Student: The target is the alpha-ketoglutarate-dependent dioxygenase AlkB from Actinomycetota: MTLFDRGDVRQLLPYDGEVWYHTDVFTLTEAREHLIALVDETPWESRNIVLFGREVPQPRLACWYGDRAYTYSGLTLEPRDFTPRLRELAEVAAGFADCSFNTVLANLYRDGHDSMGWHADDERELGSEPVIASLSFGAVRRFRFRHRESREVVEVALEPGSVLVMRGLTQHCWMHDLPKTTKVTEPRVNLTFRHIA

The starting binder is a nanobody, numbered sequentially along its chain: EVQLVESGGGVVQPGGSLRLSCAASGFISGIKFVYWYRQAAGIERELIARILTSGYIYYVDSVKGRFTISRDNSENTMYLQMNSLRAEDTGLYYCAAFVSSIRLGIAAYYWGQGTLVTVSS

Co-folded model of the target and the binder:
């Protein structure tokens, strides 16, 4: 036991899943260095989705890396090789999740107008109880879980230099989103690590 | 649980060297990351180095090139070699480990009690 704690570890969901939230995984200086490097290194893509018969831009930029293609919302993402930075960050994610990852989706939320709508990571190629680790850099954003049956909502503010680990029944029993906000004008980068068979 | 014991602190003149040790015992197979931190009087504890299981090491800029981490896996001991010591390196040095295991439901940080390093003429 010491007088100085190194970041918080919190289990966020009251039932039907496990979500572990770790703060201060990187110092603020280190997290800012990663943010700047990721913004500069990543070949960000703007992609459209089809909504009610019309093409609309996704409200964020993204880039897919790893050794598997990934399909979501009717879009197939062809992978790129991990960079040295992403290999290091994958190892950090793997340590917190106690598993290995072969893919990462990098997301750039340019400001508070960018968002991610309600969804679950329940695609077949992710397996029955996916383990997913999400690293956050840059602006603090609200992140919400909503239980599919009870409709209970759990919120967390995703801080720079944090890691969120989702496992167990989370993707089967809960949806999650990252809502728009007028309060945030600075970018956030998220790295979502998954294992795809 | 994991227990960490630091040793090797002492008094040294500027420009000198010290080697700190961190010996781990208990559930060491669950250790994912090992850290060195230091705390100067009146200042918040600061990270100085982190080592991943792969051997990748992060050093903060203020110690890069002067401090080196190494391991002796046969003794479950990590070392911090500190060269070219400066007055601002004075402080209490802590070893810490992050441990995780899905099987045991563990995700926690464990801390040593610290070892004092004093750099003075």
């Amino acid at each position: 036991m010491t007088l100085f704690d190194r970041g918080d570890v919190r289990q966020l969901l009251p039932y039907d899943g496990e979500v572990w939230y770790h703060t201060d995984v990187f110092t603020l200086t280190e997290a800012r260095e990663h943010l700047i490097a990721l913004v500069d290194e990543t070949p960000w893509e703007s992609r459209n989705i089809v909504l009610f018969g019309r093409e609309v831009p996704q409200p964020r930029l993204a880039c897919w890396y790893g050794d598997r293609a990934y399909t979501y919302s009717g879009l197939t993402l062809e992978p790129r090789d991990f960079t040295p930075r992403l290999r290091e960050l994958a190892e950090v994610a793997a340590g917190f999740a106690d598993c290995s990852f072969n893919t990462v989706l990098a997301n750039l939320y340019r400001d508070g107008h960018d968002s991610m709508g309600w969804h679950a990571d329940d695609e077949r190629e992710l397996g029955s109880e996916p383990v997913i680790a999400s690293l956050s850099f840059g602006a603090v954003r609200r992140f919400r879980f909503r239980h599919r049956e009870s409709r209970e909502v759990v919120e967390v503010a995703l801080e720079p230099g944090s890691v969120l680990v989702m496992r167990g029944l989370t993707q089967h029993c809960w949806m999650h989103d990252l809502p728009k906000t007028t309060k945030v004008t600075e970018p956030r980068v998220n790295l979502t690590f998954r294992h795809i068979a | 649980e994991v227990q960490l014991v630091e040793s090797g602190g002492g008094v040294v003149q500027p420009g000198g060297s010290l080697r700190l040790s961190c010996a781990a015992s208990g559930f060491i197979s669950g250790i994912k990351f090992v850290y060195w931190y230091r705390q100067a009087a009146g200042i918040e504890r600061e990270l100085i180095a982190r080592i991943l299981t792969s051997g990748y090491i992060y050093y903060v800029d203020s110690v890069k090139g002067r401090f080196t981490i190494s391991r002796d896996n046969s003794e479950n001991t990590m070392y911090l070699q500190m060269n070219s010591l400066r007055a601002e390196d004075t402080g209490l040095y802590y070893c810490a480990a992050f441990v995780s295991s899905i099987r045991l439901g563990i995700a926690a940080y464990y801390w040593g009690q610290g070892t004092l390093v004093t750099v003075s003429s």

Where does it sit?

Tutor: All structures and binding effects here are computed rather than measured. The binder's CDR1 and CDR2 meet the target helix carrying E88, E91, V92, G95 and F96, with CDR2 also reaching E30. CDR3 touches target H22, F96, D98 and R167, while framework residues lie near the target's N-terminus. Each round mutates the best design so far, the parent.

Student: Give me a call on Y109S: keep, cut, or indifferent?

Tutor: Cut; predicted binding worsens greatly. Y109 in CDR3 rests against target R6. With serine the binder cannot be placed reliably, suggesting that the ring helps anchor it.

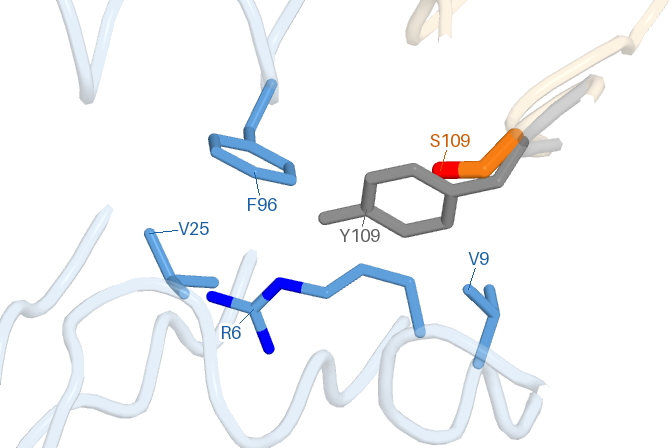
Y109S, overlaid on the parent's pose, with the old side chain gray, the new orange, and target R6, V9, V25 and F96 blue. These views use one predicted model apiece and draw its polar contacts as dashes; the text follows the consensus of the predictions, so the two can differ.

Student: Does Y109D enhance binding?

Tutor: No, it sharply reduces predicted binding, and the pose is again uncertain. Aspartate could in principle pair with target R6, but charge apparently cannot replace the ring's packing.

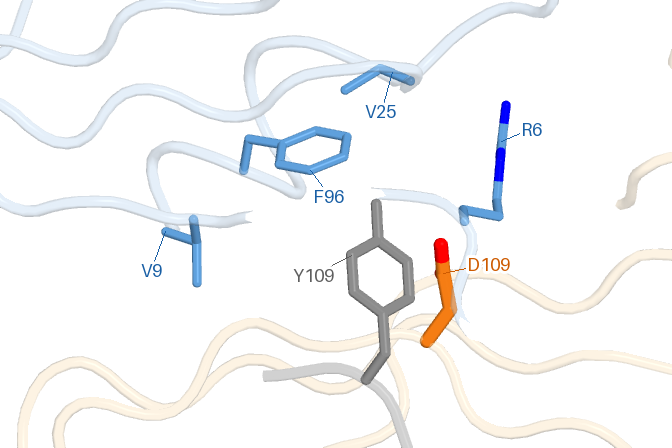
Y109D with target R6, V9, V25 and F96.

Student: Can K32R be regarded as beneficial?

Tutor: No, it is predicted to be detrimental. Either side chain in CDR1 touches target G95 and forms a salt bridge with D98. Elsewhere, binder R45 loses packing on target F4, and binder T53 gains a backbone hydrogen bond to target E91. These contacts offer no clear explanation.

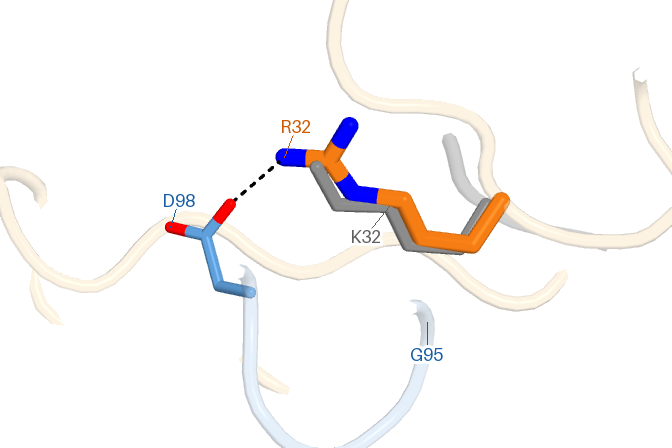
K32R with target G95 and D98.

Student: Is I102R expected to increase affinity?

Tutor: Yes, an increase is expected, and this becomes the parent. The CDR3 arginine preserves isoleucine's contacts with target D98 and R167 and adds a hydrogen bond to D98's backbone. That bond, and positive charge near an acid, may outweigh losses elsewhere, including binder R50's salt bridge with target E88.

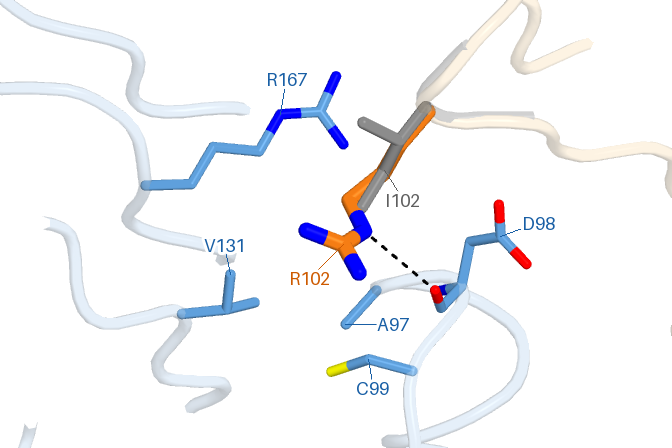
I102R with target A97, D98, C99, V131 and R167.

Student: What is your call on S54R?

Tutor: Keep; modelled binding improves. S54 in CDR2 hydrogen-bonds to target E91, whereas arginine finds no lasting partner. Meanwhile, binder L52 and Y56 gain packing on target F26, and Y56 also on target H34. The benefit may be indirect, through a reseating of the loop.

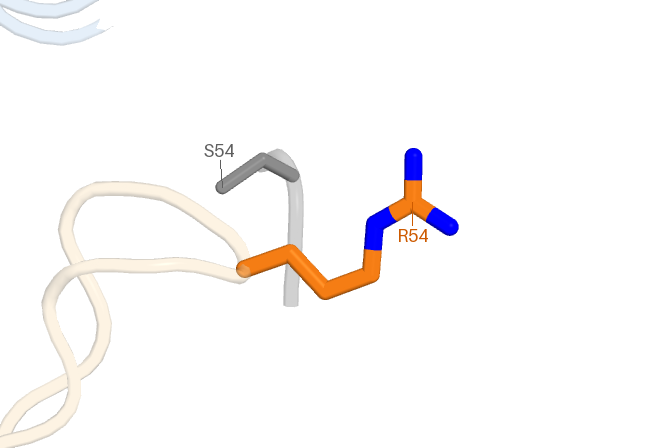
S54R, with the previous binder overlaid on the new pose and no target residue near enough to draw.

Student: Does Y109R enhance binding?

Tutor: No, it reduces predicted binding. In this parent the tyrosine lies against target V9, while arginine only grazes target R6 and G7. It probably sacrifices nonpolar packing and brings like charges together.

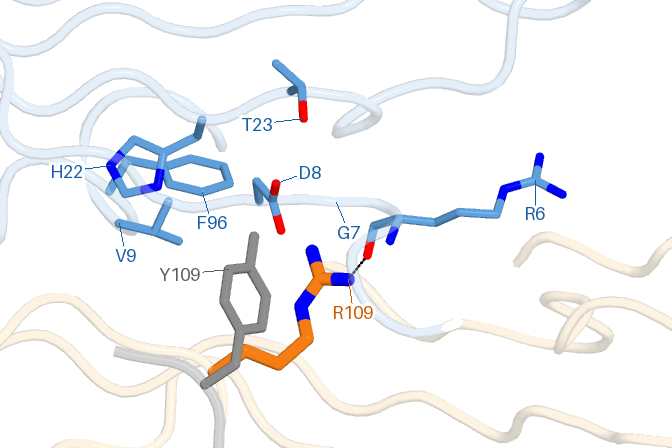
Y109R with nearby target residues, including R6, G7 and V9.

Student: Is A107S beneficial for engaging the target?

Tutor: Yes, it is computed to be beneficial and carries forward. Both alanine and serine at this CDR3 position sit against target W20. No new hydrogen bond appears, so the contacts leave the gain unexplained.

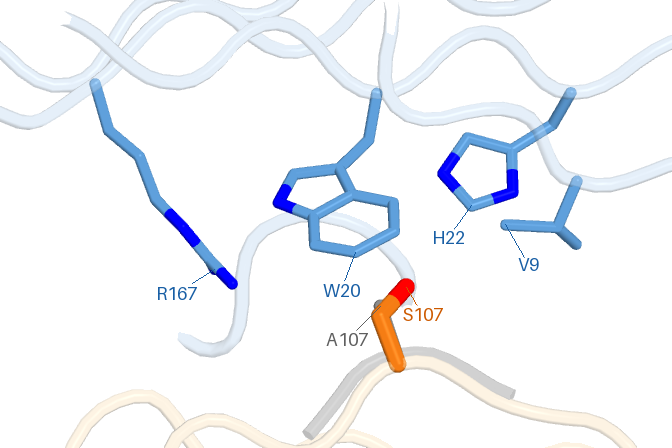
A107S with target V9, W20, H22 and R167.

Student: Should S107E increase affinity?

Tutor: No; little change is expected, so serine stays. Glutamate retains contact with target W20 and adds a salt bridge to R167, while binder Y109 loses contact with target R6. The cost of stripping water from the charges may offset their attraction.

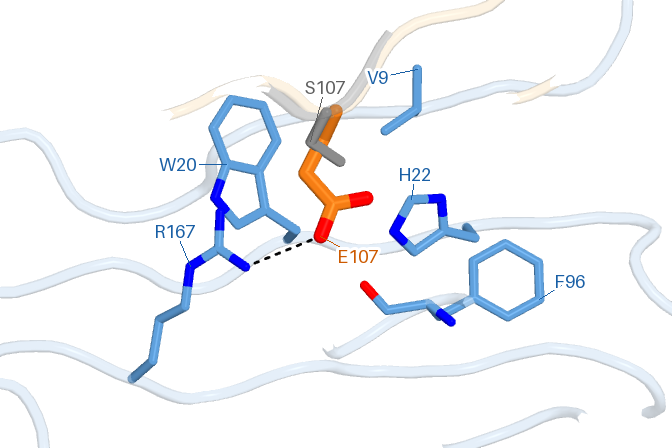
S107E with nearby target residues, including W20 and R167.

Student: Keep, cut, or indifferent on S101P?

Tutor: Cut; predicted binding worsens. S101 in CDR3 only brushes target D98. Proline packs against target W20, but neighbouring binder R102 loses its packing and backbone hydrogen bond with target D98. Proline's rigid backbone may bend the loop unfavorably.

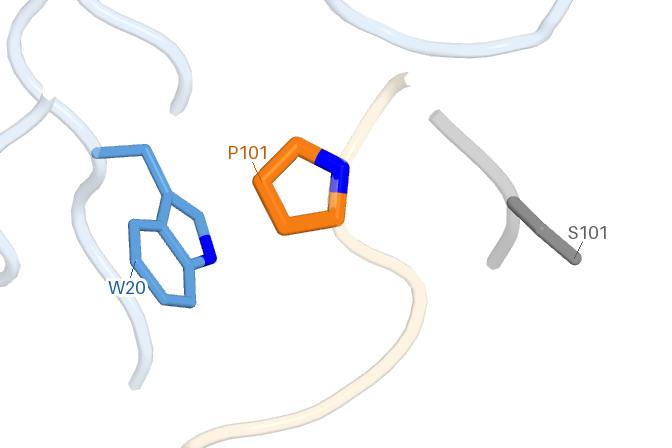
S101P with target W20, the previous binder overlaid on the new pose.

Student: Does the S100R variant enhance binding?

Tutor: No, modelled binding falls. S100 in CDR3 hydrogen-bonds to the backbone of target G95. Arginine trades that for packing and a salt bridge with target D98, and binder S107 leaves target W20. A short polar group seems to fit better.

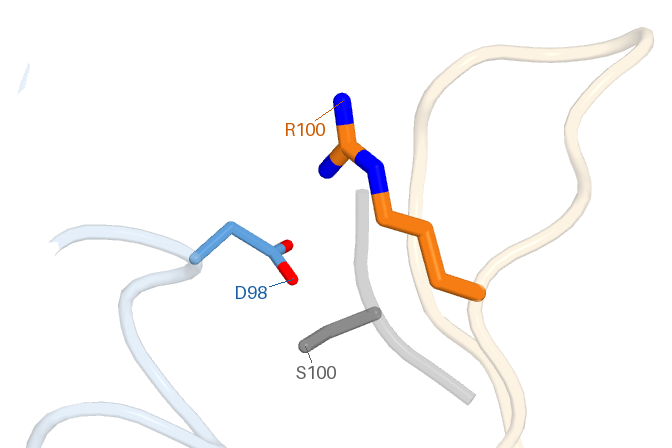
S100R with target D98, the previous binder overlaid on the new pose.

Student: Can K32S be regarded as beneficial?

Tutor: No, it is predicted to be inconsequential, and lysine stays. Serine gives up the salt bridge to target D98 but still touches target G95 and adds a hydrogen bond to its backbone, which may compensate.

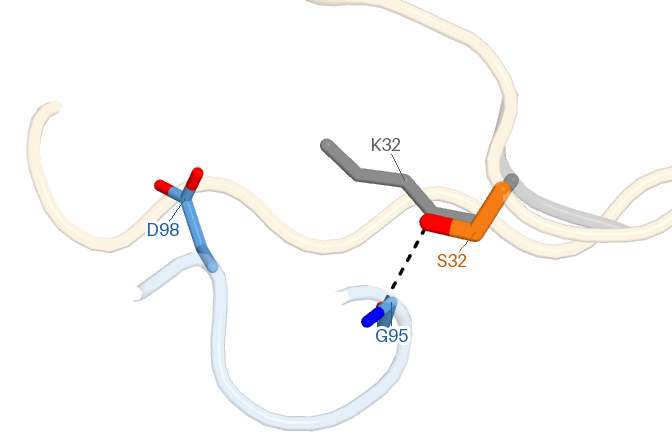
K32S with target G95 and D98.

Student: Is S100M expected to increase affinity?

Tutor: No; a large decrease is expected. Methionine leans on target D98 and forfeits serine's hydrogen bond to target G95. Both long replacements lose that bond, and arginine's salt bridge may explain its smaller penalty.

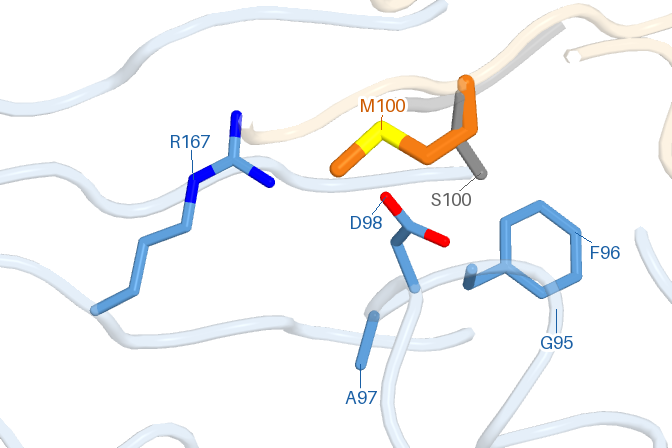
S100M with target G95, F96, A97, D98 and R167.

Student: Give me a call on Y109W.

Tutor: Cut; computed binding worsens. Tyrosine now packs against target R6 and V9, whereas tryptophan retains only R6. Both large replacements cost less than serine or aspartate, although in different parents, so bulk may help while tyrosine's shape fits best.

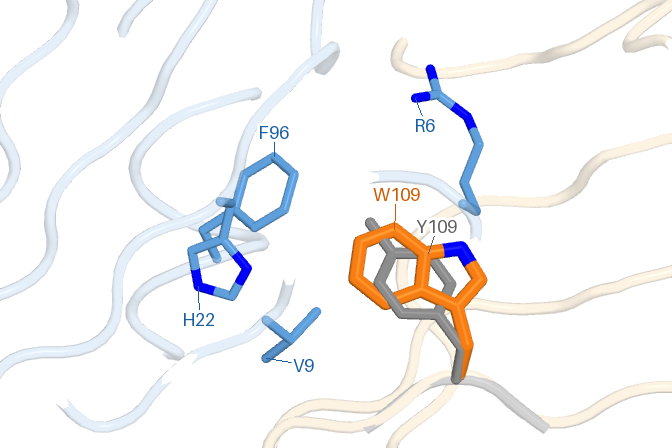
Y109W with target R6, V9, H22 and F96.

Student: Does Y56L enhance binding?

Tutor: Yes, it enhances predicted binding and joins the parent. Y56 in CDR2 touches target F26, H34, E88, L89 and V92 and hydrogen-bonds to H34. Leucine retains only the E88 contact, while binder Y58 regains packing on target E30. Perhaps the smaller side chain lets the loop settle, but the contacts alone do not explain the gain.

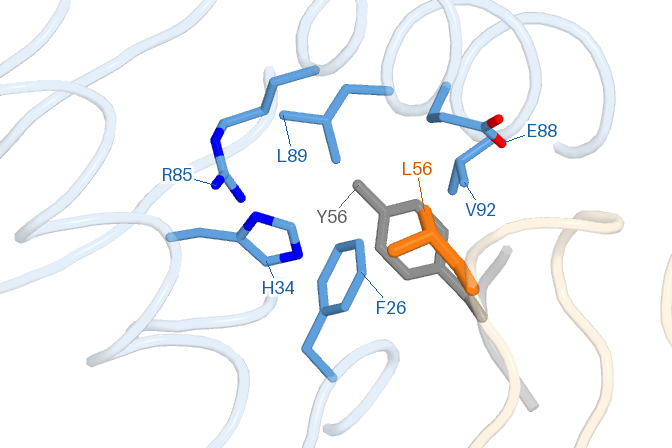
Y56L with target F26, H34, R85, E88, L89 and V92.

Student: Is Y58L beneficial?

Tutor: No, it is predicted to be strongly detrimental. This CDR2 tyrosine lies against target T27 and E30, which leucine hardly reaches. Binder L52 also loses target F26, and binder T53 loses its hydrogen bond to target E88. The ring probably supports the surrounding loop.

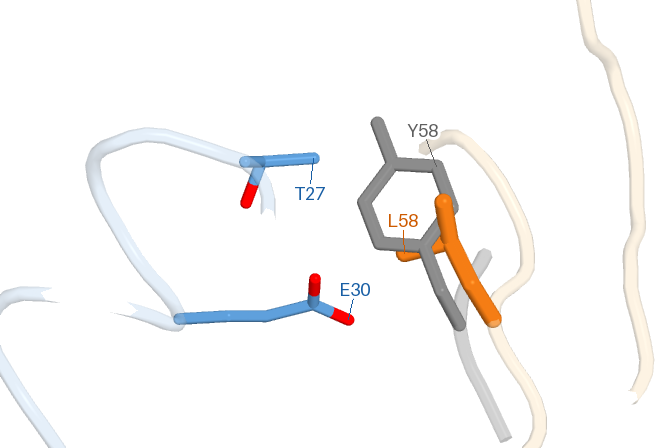
Y58L with target T27 and E30.

Student: Would you expect T53R to increase affinity?

Tutor: No; a steep decrease is expected. Both side chains at this CDR2 position touch target E91, but only threonine hydrogen-bonds to target E88. Arginine forms no salt bridge with either acid, suggesting that its geometry is unsuitable despite its charge.

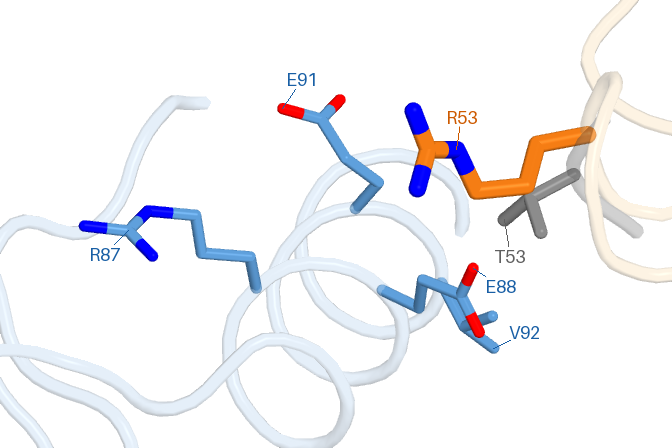
T53R with target R87, E88, E91 and V92.

Student: Which design ranks highest overall?

Tutor: The one carrying S54R, Y56L, I102R and A107S. It has a confidently modelled interface and far better predicted binding than the start: EVQLVESGGGVVQPGGSLRLSCAASGFISGIKFVYWYRQAAGIERELIARILTRGLIYYVDSVKGRFTISRDNSENTMYLQMNSLRAEDTGLYYCAAFVSSRRLGISAYYWGQGTLVTVSS

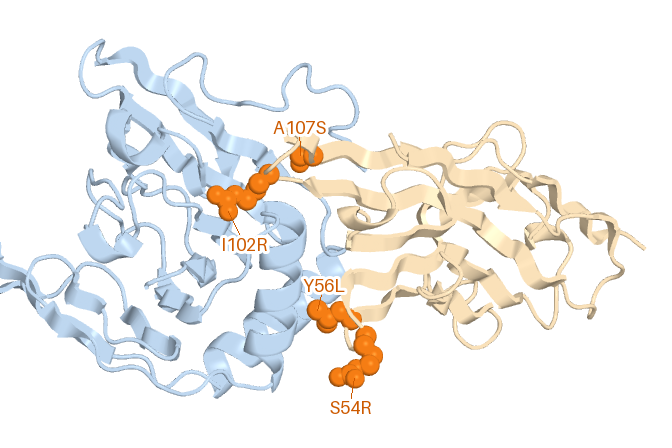
The final complex, with the target pale blue, the binder pale orange, and side chains that differ from the start as orange spheres.

Student: What does this target want from a binder?

Tutor: The predictions favor nonpolar packing bordered by well-placed hydrogen bonds. Binder F33, L52 and F98 cover target H22, F26, V92 and F96, and binder R50 pairs with target E30, though no round tests those positions.

In CDR2, they favor threonine at 53 bonding to target E88, arginine over serine at 54, leucine over tyrosine at 56, and tyrosine at 58 against target T27 and E30. In CDR3, they favor a small hydrogen-bonding serine at 100, arginine at 102 beside target D98, serine or glutamate at 107, and tyrosine at 109, although 107 and 109 are not among the final model's main contacts. Binder position 32 accepts lysine or serine better than arginine.

They disfavor long side chains at binder 53 and 100, proline at 101, and replacing the tyrosines at 58 and 109. An added salt bridge is not enough here, as neither S107E nor S100R improves predicted binding.